Target, a DUF2917 domain-containing protein from Burkholderiales: MTSNQPFELPPGQALRLPTRPQALLQVLRGRVWLTCAGDLDDHFLSAGQQWPLGAAGVVIEADGPTPVQLRVAAQTGGRAEPVVPAAALSR

Starting nanobody, numbered sequentially: QVQLVESGGGLVQPGGSLRLSCAASGITSIPRTMGWYRQAPGKQRELVARSILLLPPVYADSVKGRFTISRDNDKSTVYLQMNSLKPEDTAVYYCNIRWRELGYPGMQESWGQGTQVTVSS

Predicted complex (target, then binder):
């Protein structure tokens, strides 16, 4: 996925997102089912939530019968220090 | 109705090999995750290997280099090739899948009934 343009993912379609340093997957509308190779749990994200793509690649698909709208955005803040986990960025 | 049937367990000497199979039926989609867990008497069930669609497989540290997971999506079947078996590998091995019912939100999880693997010295 290139830069900040929103995209839709229709139900029933899985999408692999590779590791991308200093990038966040943002959920703009709907709910997404996310699986991460380095994590034993599945994750469900709703509109307004986000997931860092810097540590591991993920597979996503819409949760339920409607498309989800997403964006991959650069992590702002510009810090050279260790990146704070996504929970510290949810505001 | 989803059913998981494991096969391939048995008794083997240390250093031997076994191949487990788990066939899923009653599924309308390719499962996102298919995998193997094991439980020895008196212990908690632990992950052995997980095949995740579109991602690399995941292995417990104790089996890396000895066990290989693979899947055949056309047959909804997952395999576990177990080489260089040790007595510590003795357990009931359970197949697990995570899948979604078409048209419904949420993920479903199903377990097999288990197959015994015994590695005796």

All structures and binding effects here are computed, not measured.

## Mutant 1

L54Y+R98N+G103W is predicted to impair binding severely. In the starting binder, Leu54 rests against the target's Ala14 and Val59, while Arg98 forms a salt bridge with target Asp42. The mutant cannot be placed reliably, but neutral asparagine would forfeit that bridge, and the larger rings may fit poorly. The starting design remains the current lead.

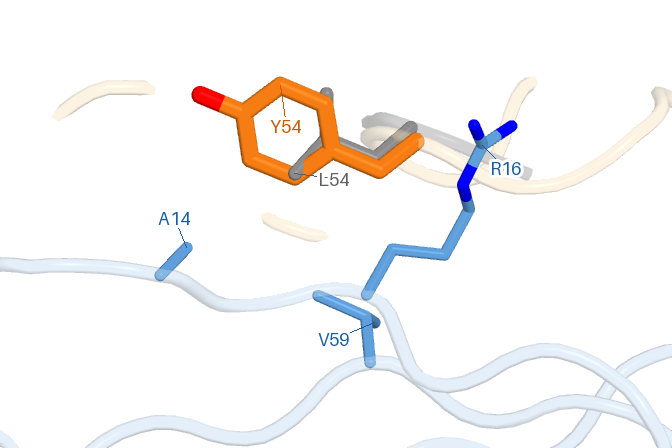
L54Y beside target Ala14, Arg16 and Val59, with the old side chain gray, the new one orange and target residues blue. These views use one predicted model apiece and draw its polar contacts as dashes; a bond that most other predictions lack is treated as absent in the text.

## Mutant 2

R32Y+R100K+P105V is predicted to bind far worse. The binder's Arg32 in CDR1 and Arg100 in CDR3 both lie against target Trp33 and pair with target Glu61. No dependable complex emerges, though losing the positive charge at binder position 32 is a plausible cause.

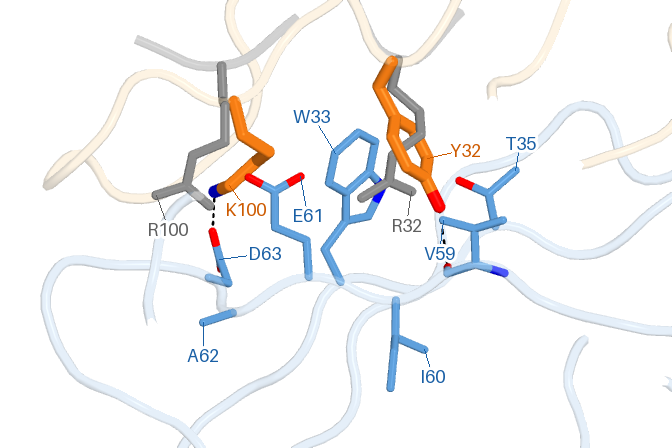
R32Y+R100K near target Trp33, Thr35 and Glu61.

## Mutant 3

With R32V+R50N+G106R, binding is predicted to be much worse. Valine cannot reproduce binder Arg32's salt bridge or its hydrogen bond to target Thr35. Binder Arg50 and Gly106 also made hydrogen bonds, to the target's Leu40 backbone and Asp63 respectively. The new arrangement is too uncertain to show which change matters.

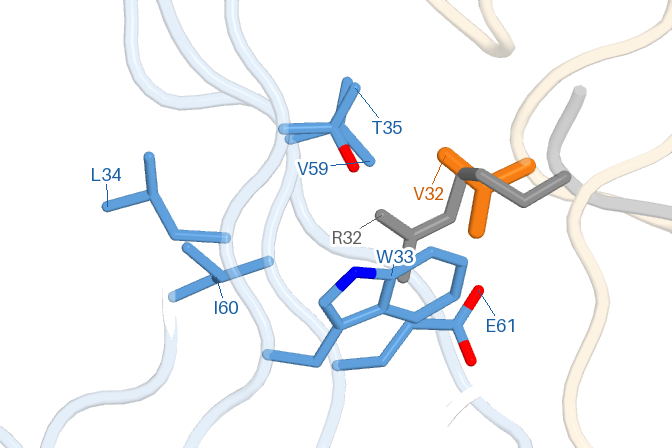
R32V near target Trp33, Thr35 and Glu61.

## Mutant 4

R32F+R100T+G106F is predicted to impair binding greatly, and yields no trustworthy structure. Both binder arginines that paired with target Glu61 are gone. Phenylalanine could offer nonpolar contact, but nothing to balance that acid's charge.

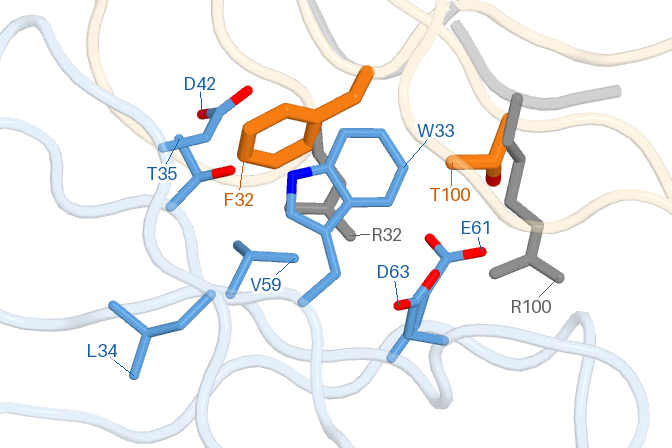
R32F+R100T overlaid on the current lead's pose, near target Trp33, Val59 and Glu61.

## Mutant 5

R32S+L53R+Y104G+G106D is predicted to bind much worse, with its placement unresolved. Binder Leu53 and Tyr104 only grazed the target. Likelier causes are the loss of binder Arg32's reach and charge, and repulsion between the new Asp106 and target Asp63.

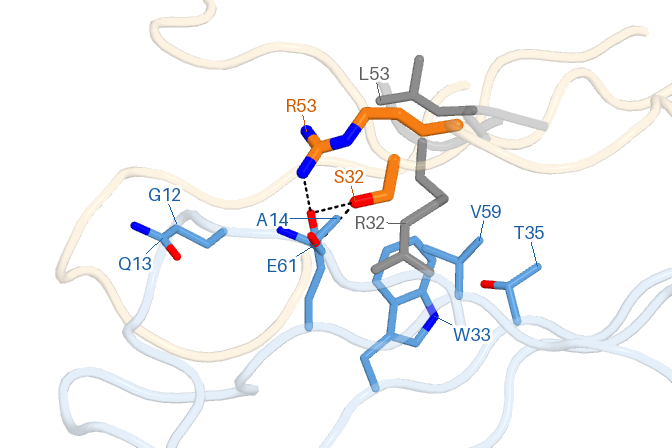
R32S+L53R near target Ala14, Trp33, Val59 and Glu61.

## Mutant 6

For L55I+R100H+G106K, the prediction is far worse binding. Binder Leu55 in CDR2 sat against the target's nonpolar Ala37, Val58 and Val59. Isoleucine branches differently, and a mostly neutral histidine is unlikely to keep binder Arg100's salt bridge. Without a credible new complex, these explanations are tentative.

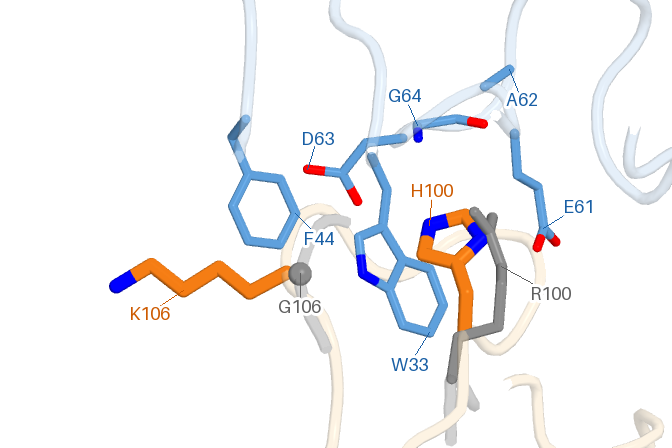
R100H+G106K near target Trp33, Glu61 and Asp63.

## Mutant 7

R32M+G106N+M107V is predicted to impair binding sharply, leaving the binder's position uncertain. Methionine retains much of arginine's length without its charge, and valine may be too short to reach target Trp33 and Asp42 as binder Met107 did. The starting design is still the current lead.

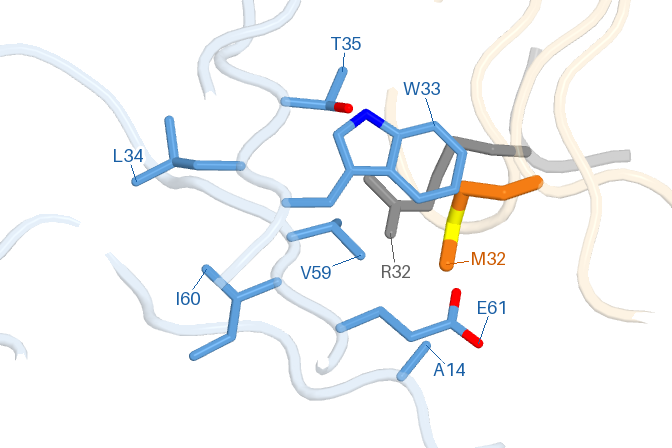
R32M near target Trp33, Thr35, Val59 and Glu61.

## Mutant 8

R32K+R100S+Y104G+M107R is predicted to improve binding, and becomes the current lead. Binder Lys32 keeps the hydrogen bond to target Thr35 and adds others to the backbone of target Trp33 and Val59. Binder Ser100 hydrogen-bonds to the target's Glu61 and to its backbone at Gly12 and Ala62. Binder Arg107 lies against the target's Trp33 and Phe44 and forms a salt bridge with its Asp42, which methionine could only touch. Binder Gly104 stays peripheral.

The salt bridges to target Glu61 disappear, so they seem dispensable when hydrogen bonds and another charge pair take over. No single substitution can be credited.

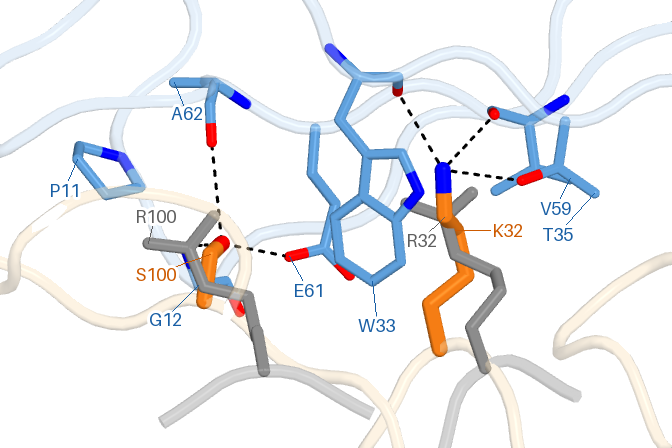
R32K+R100S near target Gly12, Trp33, Thr35, Val59 and Glu61.

## Mutant 9

I52L+L54E+R98F+L102I is predicted to bind far worse than the current lead. Binder positions 52, 54 and 102 keep their partners, and Glu54 gains no salt bridge with target Arg16. Binder Phe98 still meets target Trp33 but cannot pair with target Asp42, a likely cost. Binder Ser100 also loses contact with that tryptophan.

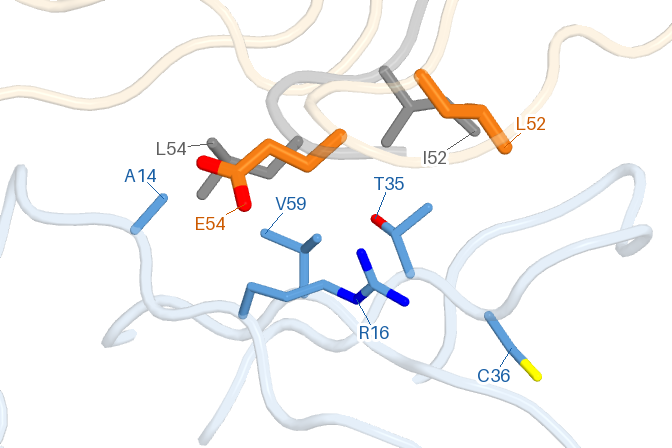
I52L+L54E near target Arg16, Thr35 and Val59.

## Mutant 10

L55G+S100D+L102I+G103L is predicted to impair binding heavily, and no reliable geometry results. Glycine removes the binder side chain that covered target Ala37, Val58 and Val59. Aspartate puts a negative charge where serine bonded to target Glu61, probably causing repulsion.

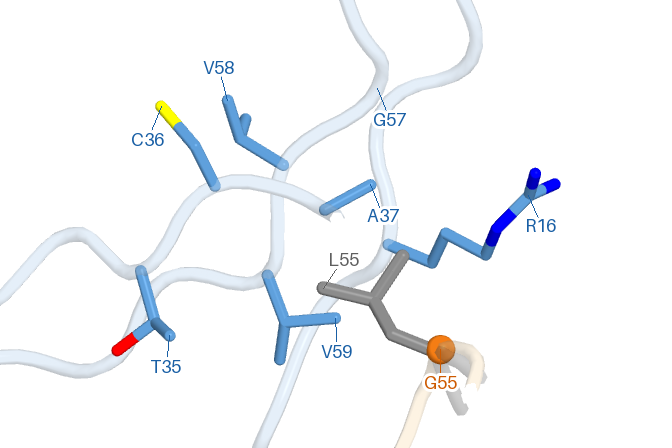
L55G overlaid on the current lead's pose, near target Ala37, Val58 and Val59.

## Mutant 11

With K32L+S100R+G104Y+R107P, the nanobody is predicted to bind much worse. Leucine cannot make binder Lys32's hydrogen bonds, and proline lacks both the charge and the backbone NH of binder Arg107. Restoring the original Arg100 and Tyr104 does not compensate, and the bound arrangement is unclear.

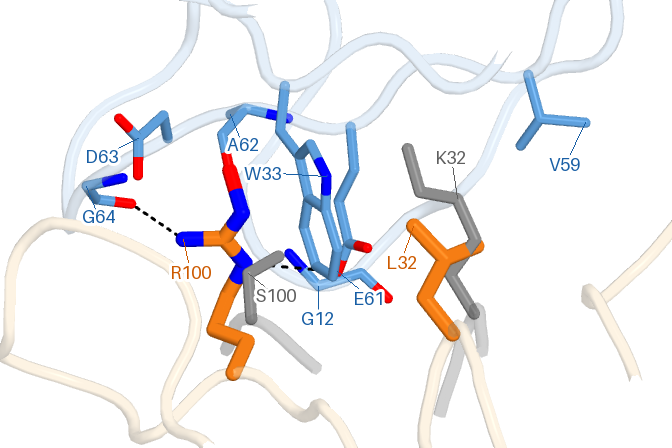
K32L+S100R near target Trp33, Val59 and Glu61.

## Mutant 12

E101K+G106P is predicted to impair binding strongly. Both CDR3 positions only skimmed the target before. Now binder Lys101 has no stable partner, and Pro106 rests on target Asp63. These contacts do not explain so large a loss, though proline may restrict a loop shape that glycine allows.

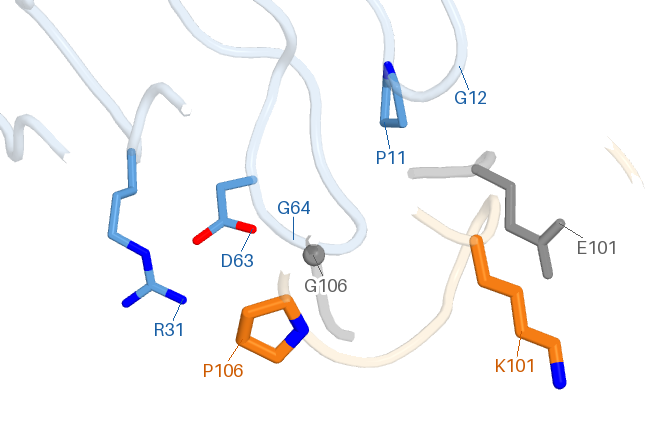
E101K+G106P near target Pro11, Gly12, Asp63 and Gly64.

## Mutant 13

T33V+L54F is predicted to bind better, and both substitutions enter the current lead. Binder Val33 settles against target Trp33, which threonine only brushed. Binder Phe54 gives up a backbone hydrogen bond to target Arg16 but spreads across the target's Ala14, Arg16 and Val59, while binder Leu55 gains contact with target Cys36. Broader nonpolar contact may explain the gain, though either substitution could be responsible.

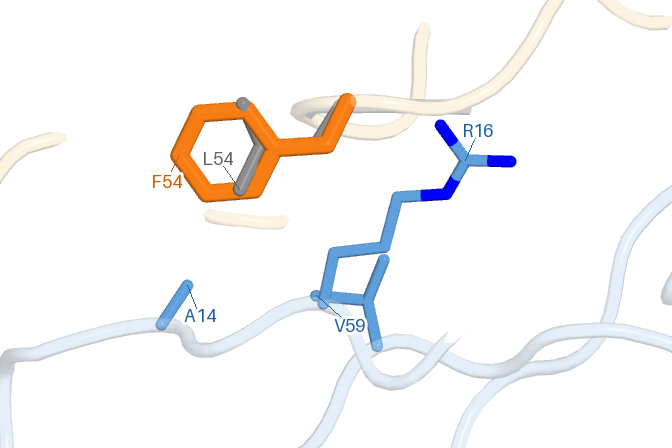
L54F near target Ala14, Arg16 and Val59.

## Mutant 14

R50G+F54L+L102V is predicted to improve binding, making this mutant the current lead. Binder Gly50 loses arginine's hydrogen bonds to the backbone of target Asp39 and Leu40, but the binder's Val33 and framework Leu47 now close against that leucine. Removing the bulky arginine may make room for this hydrophobic contact.

Binder Leu54 recovers its backbone hydrogen bond to target Arg16, and binder Val102 loosens contact with target Pro11. Since other substitutions accompany both swaps at binder position 54, neither leucine nor phenylalanine is shown to be superior.

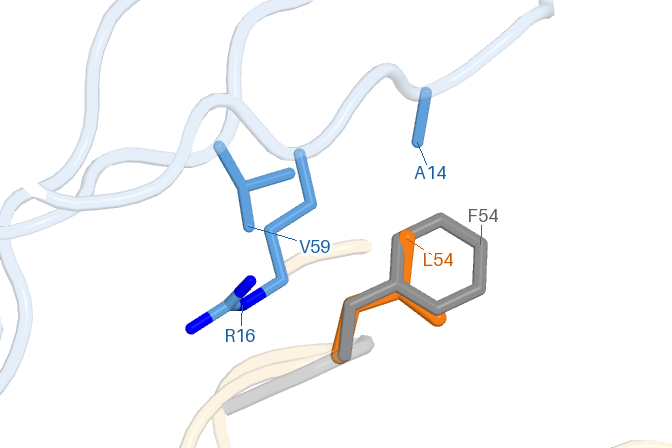
F54L near target Ala14, Arg16 and Val59.

## Mutant 15

L54P+G106T is predicted to bind far worse. Binder Pro54 touches target Val59 but abandons target Arg16, and the binder's Ile52, Leu55 and Val58 lose contact with target Thr35, Val58 and Leu40 respectively. This suggests that proline distorts CDR2, although replacing glycine may also hurt. New contacts, including binder Thr106 against target Asp63 and a salt bridge from binder Lys32 to target Glu61, do not offset the loss.

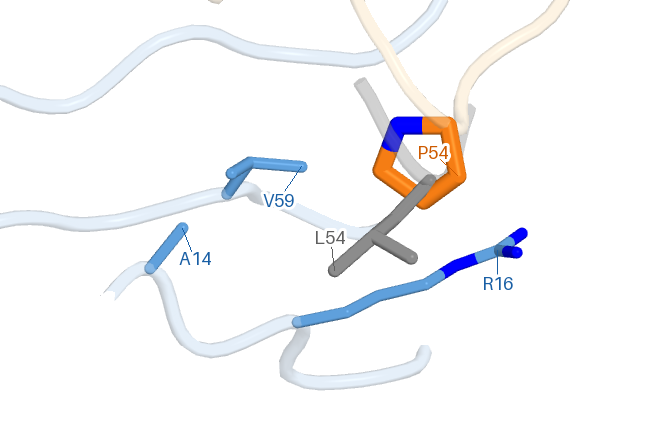
L54P near target Ala14, Arg16 and Val59.

## Mutant 16

K32R+R98N+R107L is predicted to impair binding greatly. Binder Arg32 pairs with target Glu61, but target Asp42 loses its salt bridges, receiving only a hydrogen bond from binder Asn98 and nonpolar contact from binder Leu107. Binder Ser100 also lets go of target Trp33 and Glu61. Charge pairing thus appears more valuable at target Asp42 than at Glu61.

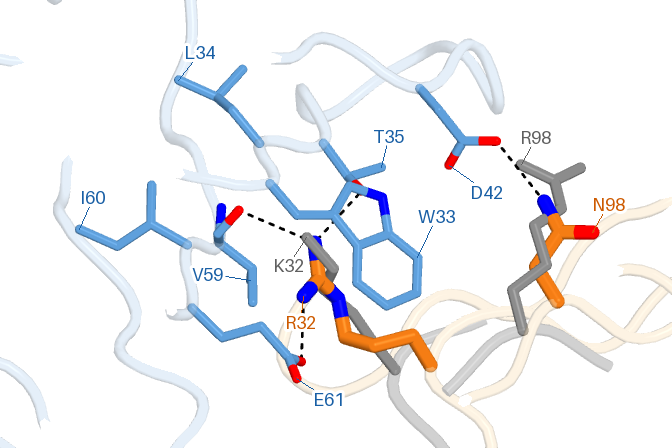
K32R+R98N near target Trp33, Asp42 and Glu61.

## Mutant 17

For L53P+Y59K, binding is predicted to be much worse. Binder position 53 hardly meets the target before or after, and position 59 has no lasting contact, so direct interactions do not explain the result. Proline may reshape CDR2, since neighboring Leu55 shifts from target Val58 to target Cys36.

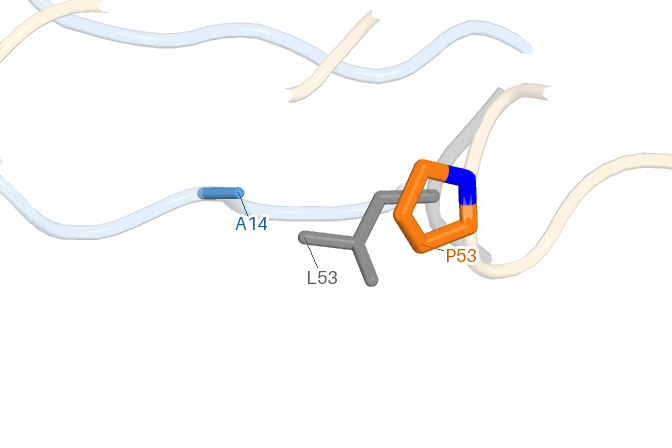
L53P near target Ala14.

## Final design

Mutant 14 is the best overall, with a confidently modelled interface, and is predicted to bind far better than the start. It carries R32K+T33V+R50G+R100S+L102V+Y104G+M107R.

Final sequence: QVQLVESGGGLVQPGGSLRLSCAASGITSIPKVMGWYRQAPGKQRELVAGSILLLPPVYADSVKGRFTISRDNDKSTVYLQMNSLKPEDTAVYYCNIRWSEVGGPGRQESWGQGTQVTVSS

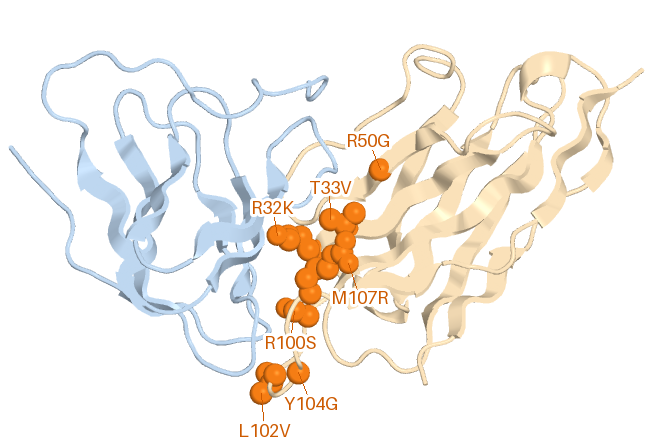
The final complex, with the target pale blue, the binder pale orange and side chains that differ from the start as orange spheres.

## What the predictions favor

The predictions favor long, positive side chains around target Trp33. The binder's Arg98 and Arg107 lie against that ring and pair with target Asp42, while its Lys32 hydrogen-bonds to target Thr35 and nearby strand backbone. Alongside them, a small polar serine at binder position 100 suits target Glu61.

Nonpolar side chains carry most of the rest. The binder's Val33, Leu47, Ile52 and Val58 surround target Leu40, with Gly50 apparently leaving room. Binder Leu54 meets target Arg16, and binder Leu55 covers the target's Ala37, Val58 and Val59.

In the binder, the predictions discourage removing the charge at 32, 98 or 107, placing acids near target Glu61 or Asp63, introducing proline at 53 or 54, and replacing Gly106. Each preference is inferred from combined substitutions, as none is tested alone.